Recognition of a bacterial lipocalin-like domain by a nanobody

A histidine on a β-strand lies amid the site considered here, a patch of strands and loops on a bacterial lipocalin-like domain-containing protein. The binder is a nanobody, and each mutant is compared with the parent, meaning the best design so far. All structures and effects on binding are computed judgments of a modelled interface, not measurements.

Target sequence: MNKSEKAVLGAWRITDMEVWDADYFDSEVPAHITLRDDLTGAFQFGLVQGDIDARVGGVGGVALVEFSWSGFDENDPMSGRGWLEVTGDQAQGRIFIHLGDDSAFTAVRAG

Starting nanobody: QVQLQESGGGLVQAGGSLRLSCAASGNTFSNYGDGWYRQAPGKEREFVAAILDLGFIFYADSVKGRFTISRDNAKNTVYLQMNSLKPEDTAVYYCASGRRRYWGQGTQVTVSS

Structure prediction before any mutation:
Amino acid sequence: MNKSEKAVLGAWRITDMEVWDADYFDSEVPAHITLRDDLTGAFQFGLVQGDIDARVGGVGGVALVEFSWSGFDENDPMSGRGWLEVTGDQAQGRIFIHLGDDSAFTAVRAG
Amino acid sequence: QVQLQESGGGLVQAGGSLRLSCAASGNTFSNYGDGWYRQAPGKEREFVAAILDLGFIFYADSVKGRFTISRDNAKNTVYLQMNSLKPEDTAVYYCASGRRRYWGQGTQVTVSS
Repeated sequence: MNKSEKAVLGAWRITDMEVWDADYFDSEVPAHITLRDDLTGAFQFGLVQGDIDARVGGVGGVALVEFSWSGFDENDPMSGRGWLEVTGDQAQGRIFIHLGDDSAFTAVRAG
Repeated sequence: QVQLQESGGGLVQAGGSLRLSCAASGNTFSNYGDGWYRQAPGKEREFVAAILDLGFIFYADSVKGRFTISRDNAKNTVYLQMNSLKPEDTAVYYCASGRRRYWGQGTQVTVSS
């Protein structure tokens, strides 16, 4: 596993989103993204949750995660894509819902 | 299909402890991890604690330092250890799995002052 891949693993706490405020994105569970060493993962914000299939690249101390996801908004099946740029313990990115909303987000390493 | 059964609730004096259990049957617990929620009379359900499939744990601010979530994968059981209980912790406690698609029936916790 290369340095960029190791840098993105674990849990990330979403701290802000462009489209939704914390009353929504933390409504069910603290909003988060997780990435495993096989580059699968999961996220949840508010009622939206998905399973992640990721690829990692990056240069110059910045790791870039690009991913697709499938999951649900509450009980409605959904899918989409997104990306996450990691620098140290900070991250920012964007999540896209297929044929739906998209939002930027910021995150910090949760542990 | 997953079925969840909570147990361990009851009446306890303030400052006391209870340990809740959530046993799963059918399929395994979900890929998103497991969680505990509670609902007091006249209030909306609120988040208490969650344990993710990577073992990372989140707590509501109101229970940090007093409650501990854990999971025993061999028994398909999630636990909530509740210490230093307060009257404000009185609620029906629910476990949830599968991105909240599966819920138990709840177990009553009553903390007397």

Residues are numbered sequentially along each chain, not by an antibody scheme. At the outset, the binder's CDR2 loop lies over target H32 and its neighbors, while CDR1 and CDR3 meet target Q49 and D51. The framework, the scaffold supporting these loops, touches the target loop from E28 to P30.

(1) R99A, in CDR3, pushes predicted binding downward. Binder R99 forms a salt bridge with target D51, rests against Q49 and F72, and hydrogen-bonds to Q49 through its backbone. Alanine has neither the charge nor the reach of arginine, and the mutant has no reliable pose. A methyl group probably leaves too much of this space empty.

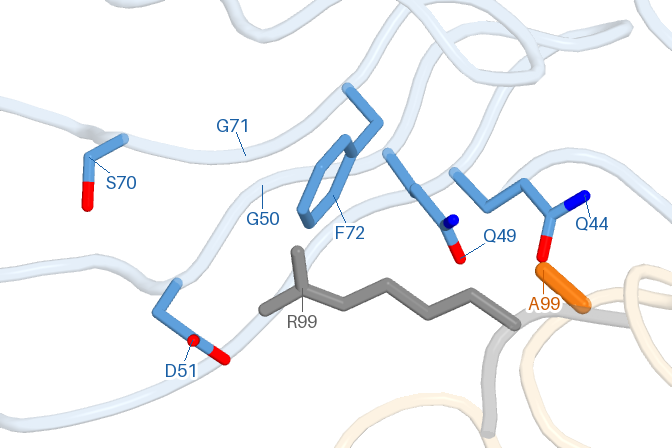
R99A near target Q49, D51 and F72, with the old side chain in gray, the new one in orange and target residues in blue. Dashes in these pictures mark polar contacts in a single prediction; the text follows the consensus of the predictions, so the two can differ.

(2) Here R99P is examined, and predicted binding is diminished. Proline cannot reproduce the arginine's long reach toward target D51 and F72, and it also constrains the backbone and removes its amide hydrogen. The mutant cannot be placed with confidence, so lost bulk and altered loop shape both remain possible causes.

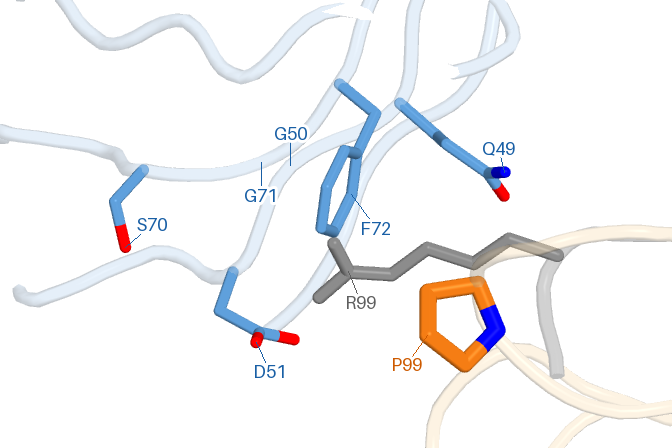
R99P, laid onto the parent's pose, near target Q49, D51 and F72.

(3) Judged against the parent, F56V in CDR2 has a firmer predicted hold. The phenylalanine lies against target G10, A11 and G111; valine keeps A11 and G111 but gives up G10. Binder R99 also loses touch with target F72. The gain thus comes without added contacts, perhaps because a compact side chain sits more easily against these small residues. F56V is carried forward.

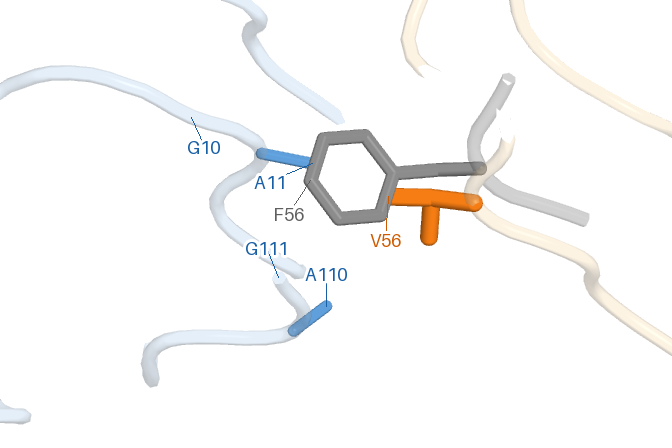
F56V beside target G10, A11 and G111.

(4) For L54A, in CDR2, the computed effect on binding is strongly unfavorable. The parent's leucine covers target G10 and T34. Glycine has no side chain, so a partner must reach its backbone to pack there. Alanine is presumably too short to do so, and no dependable pose emerges.

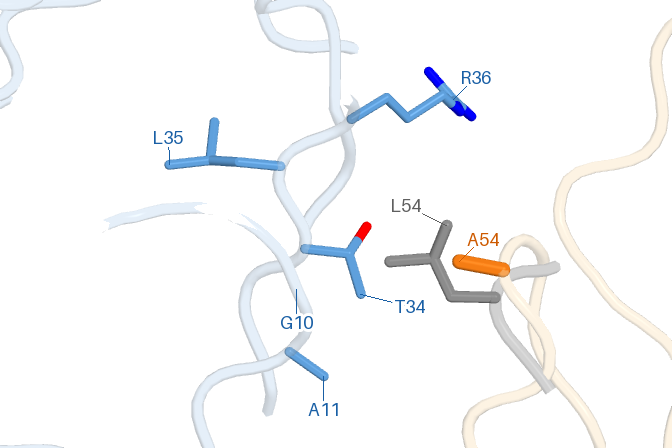
L54A beside target G10, T34 and R36.

(5) V56W sends predicted binding sharply downward. Valine nestles against target A11 and G111, whereas the tryptophan mutant has no well-defined placement. Taken with the preference for valine over phenylalanine, this suggests that the position has little room for a large ring, however much hydrophobic surface it offers.

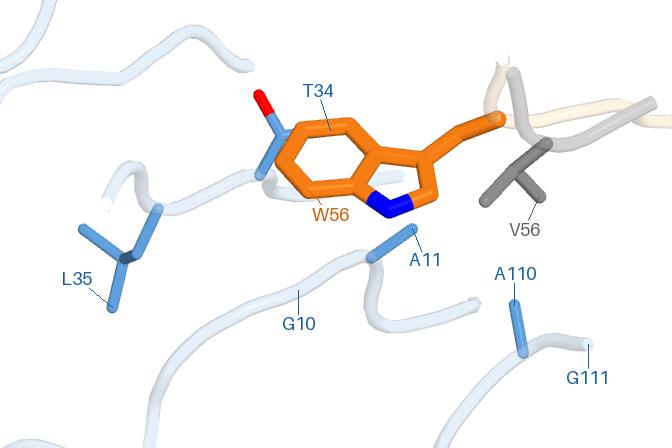
V56W beside target A11, A110 and G111.

(6) With L54S, binding is expected to be greatly diminished. Serine puts a short, polar side chain where leucine meets target G10 and T34, and the modelled pose becomes uncertain. A hydroxyl could in principle pair with the threonine, but it appears no better than alanine at making up for the lost nonpolar bulk.

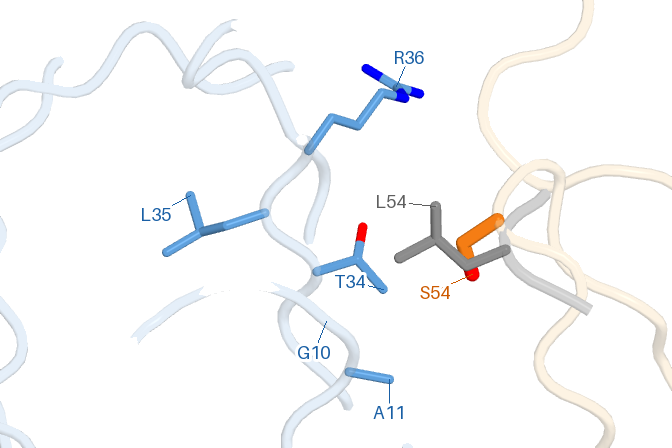
L54S beside target G10, T34 and R36.

(7) Compared with the parent, F58Y in CDR2 has a looser predicted grip. Binder F58 lies against target R13, P30 and H32. Tyrosine keeps the ring and adds only a hydroxyl, yet the mutant is not confidently docked. The hydroxyl may crowd the site or shed water without finding a partner; the contacts do not settle the matter.

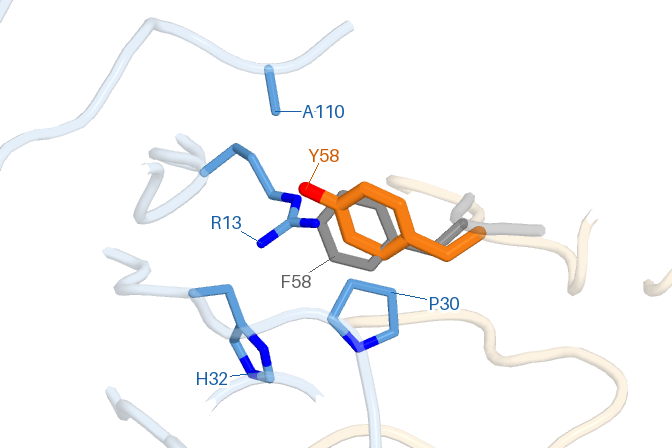
F58Y among target R13, P30 and H32.

(8) The computed verdict on A50N, in CDR2, is strongly unfavorable. Binder A50 only grazes target V29, and the asparagine mutant has no trustworthy pose. A light contact need not mean spare room: the larger, polar amide may fit poorly beside a valine, or it may disturb the nanobody's own packing.

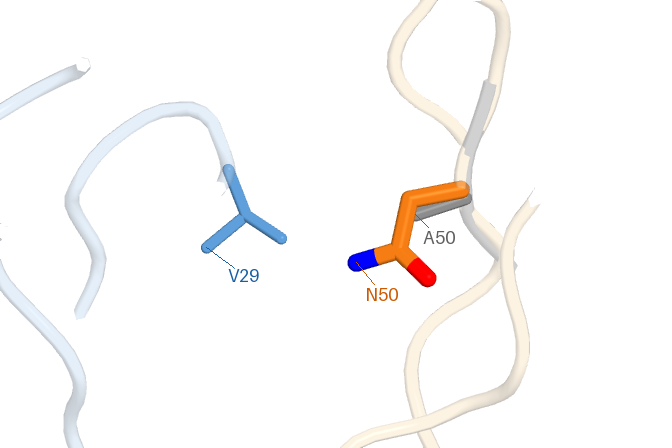
A50N beside target V29.

(9) L52N, in CDR2, drives predicted binding steeply down. The leucine rests on target H32, whose flat ring offers a face for nonpolar packing. Asparagine branches in the same way but ends in an amide, and the mutant has no settled placement. The resemblance in shape suggests that polarity is much of the problem.

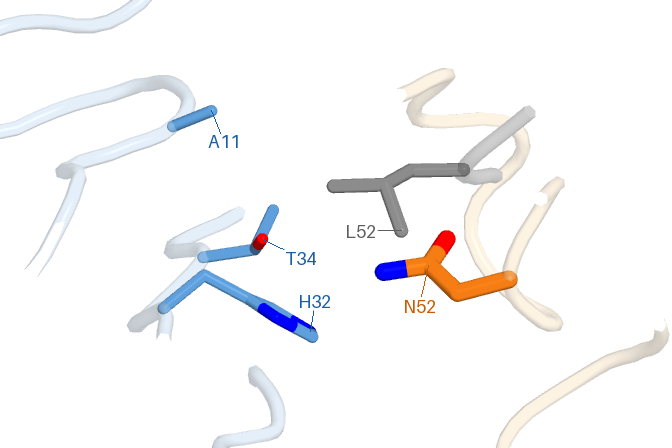
L52N beside target H32 and T34.

(10) Here F58A is considered, and it reduces predicted binding. Of the phenylalanine's partners, target R13, P30 and H32, alanine retains only P30. Elsewhere, binder L52 picks up target V29, and binder D53 touches and hydrogen-bonds to target T34. These additions apparently do not repay the loss of the ring's broad coverage.

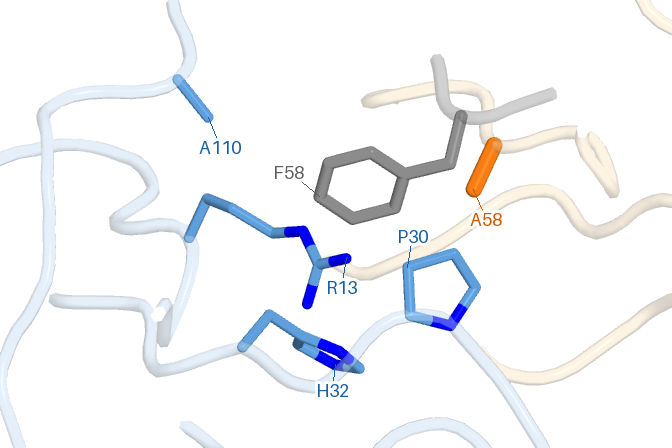
F58A among target R13, P30 and H32.

(11) Set against the parent, V56R has a far looser modelled hold. A long, charged side chain replaces the valine lying on target A11 and G111, neither of which has a side chain able to pair with it. No reliable pose results. As with tryptophan, excess size is a likely cause, and the charge may add to the cost.

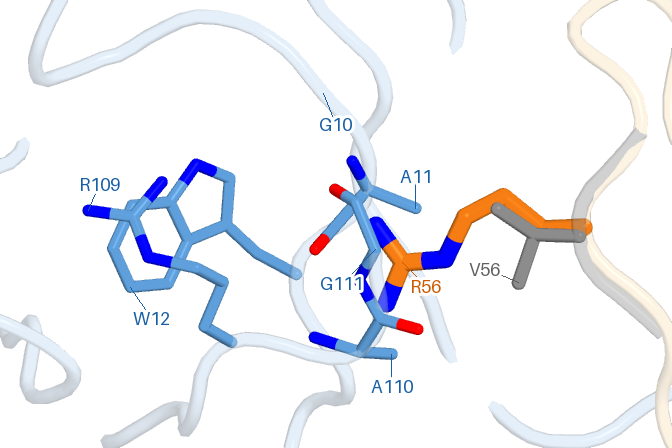
V56R, laid onto the parent's pose, near target A11, R109 and G111.

(12) L54K is evaluated next, and the prediction is strongly unfavorable. Lysine is long enough to replace the leucine on target G10 and T34, but it is unbranched and brings a positive charge near target R36. Its pose is uncertain. Together with alanine and serine, it suggests that this position needs both bulk and nonpolar character.

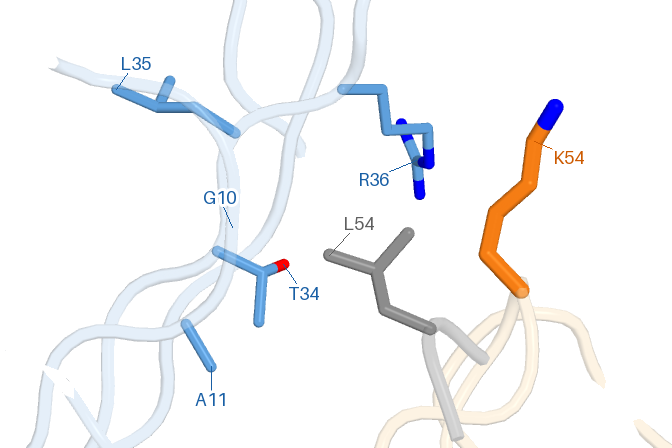
L54K beside target G10, T34 and R36.

(13) D53Q, in CDR2, pulls predicted binding far down. Binder D53 forms a salt bridge with target R36. Glutamine can still make hydrogen bonds, but it is neutral and longer, and the mutant finds no convincing placement. The charge pair probably helps anchor the loop, although this substitution does not separate charge from length.

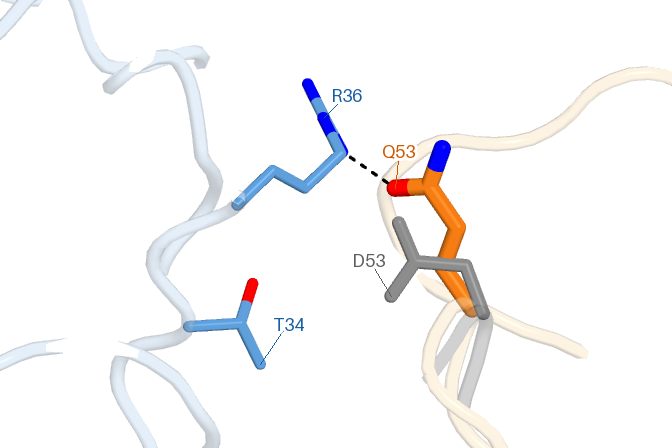
D53Q beside target T34 and R36.

(14) When L52Q is examined, predicted binding is severely diminished. Glutamine reaches farther than asparagine, but it again puts an amide where leucine lies on target H32, and again the pose is unreliable. That both lengths fare badly points to a need for a nonpolar surface against the histidine.

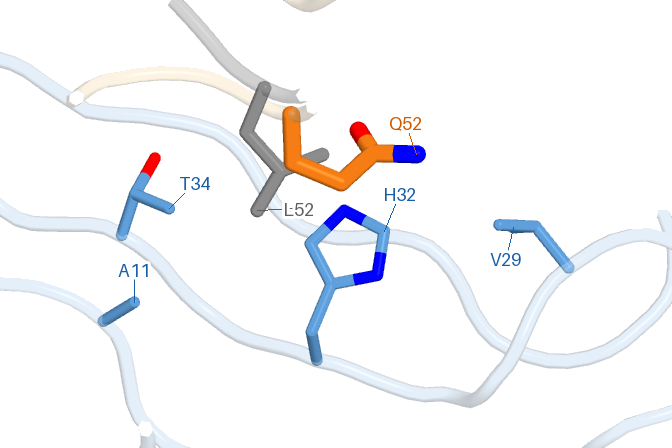
L52Q near target V29, H32 and T34.

(15) Relative to the parent, R99F has a far firmer predicted hold. The arginine's salt bridge to target D51 and its contacts with Q49 disappear, and the phenylalanine instead settles against V29, H32 and Q44. Nearby, binder G98 gains a backbone hydrogen bond to target Q49, binder Y32 packs against target D51, and binder R100 reaches target L47.

The salt bridge is therefore dispensable in the model. Alanine and proline probably fare poorly because they offer little in its place, whereas an aromatic ring covers a different, partly nonpolar patch. R99F joins F56V in the parent.

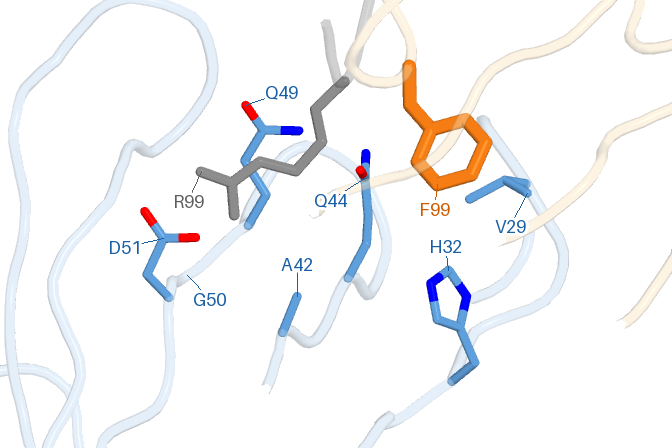
R99F among target V29, H32, Q44, Q49 and D51.

(16) For R101K, in CDR3, the computed call is unfavorable. In this parent, binder R101 lies against target Q49 and F72 and hydrogen-bonds to the backbone of E74. Lysine keeps the charge but makes no lasting contact. Binder N31 gains a contact with target D51, while binder V56 loses one with target A110. Arginine's flat guanidinium group, able both to pack and to donate hydrogen bonds, seems to matter beyond its charge.

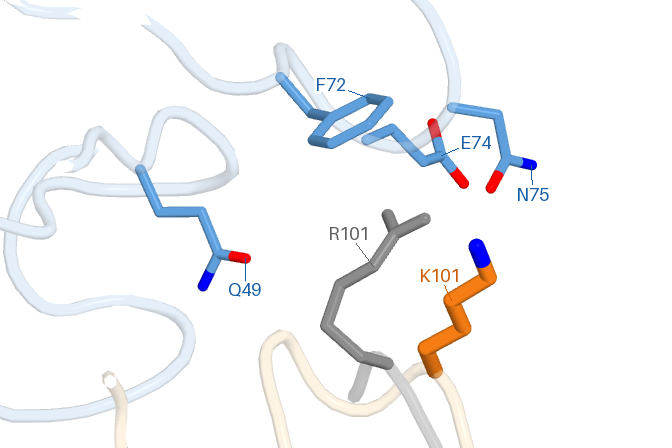
R101K near target Q49, F72 and E74.

(17) I57A, in CDR2, moves predicted binding upward. Neither isoleucine nor alanine makes steady contact with the target, so the contacts do not explain the gain. An indirect effect on the flanking binder residues V56 and F58 is conceivable. I57A is retained in the parent.

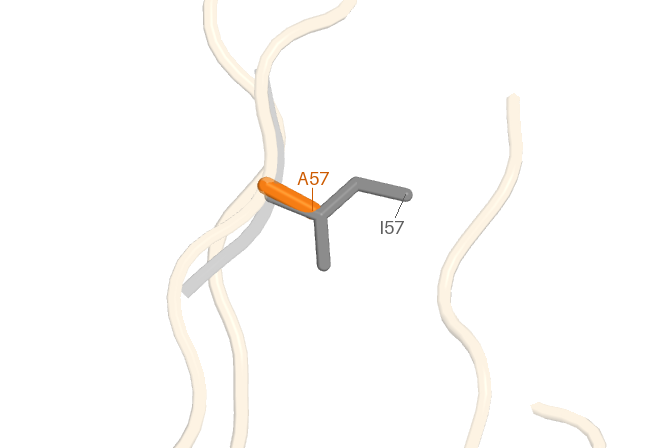
I57A, with no target residue close enough to be drawn.

(18) Here L52Q is examined in the updated parent, and predicted binding is greatly diminished. Leucine now touches both H32 and T34 of the target, while glutamine keeps only T34. Binder F99 also loses its contact with target Q44. The loss of the histidine contact supports the earlier inference that this position needs a nonpolar side chain.

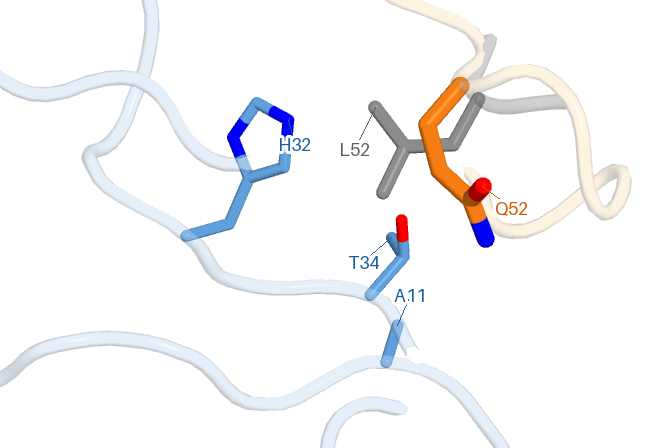
L52Q beside target A11, H32 and T34.

The best design overall is F56V+I57A+R99F. It is predicted to bind far better than the starting nanobody, and its interface is modelled with confidence.

Final nanobody: QVQLQESGGGLVQAGGSLRLSCAASGNTFSNYGDGWYRQAPGKEREFVAAILDLGVAFYADSVKGRFTISRDNAKNTVYLQMNSLKPEDTAVYYCASGFRRYWGQGTQVTVSS

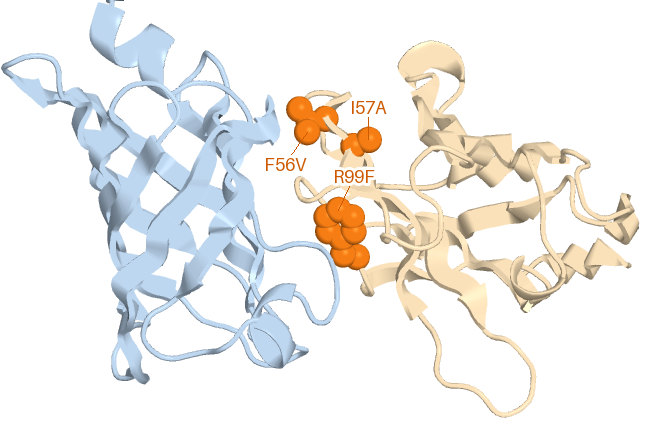
The final complex, with the target in pale blue, the binder in pale orange and the side chains that differ from the start as orange spheres.

The predictions favor a binder that surrounds target H32 with nonpolar side chains: leucine at 52 and phenylalanine at 58 and 99, with the rings extending to target P30 and V29, respectively. Toward target G10 and A11, size must suit the position, with leucine at binder 54 and the smaller valine at 56. Alanine is preferred among the residues compared at 50 and 57.

Around this core, the predictions favor binder D53 paired with target R36, and binder R101 reaching the backbone of target E74. Binder Y32 on target D51, R100 on E28, and the framework residues Y37 and F47 on the E28 to P30 loop also contribute contacts, though no mutant tests them. The changes to avoid, on these predictions, are amides at binder 50, 52 and 53, short or charged side chains at 54, bulky ones at 56, a hydroxyl or loss of the ring at 58, alanine or proline at 99, and lysine at 101.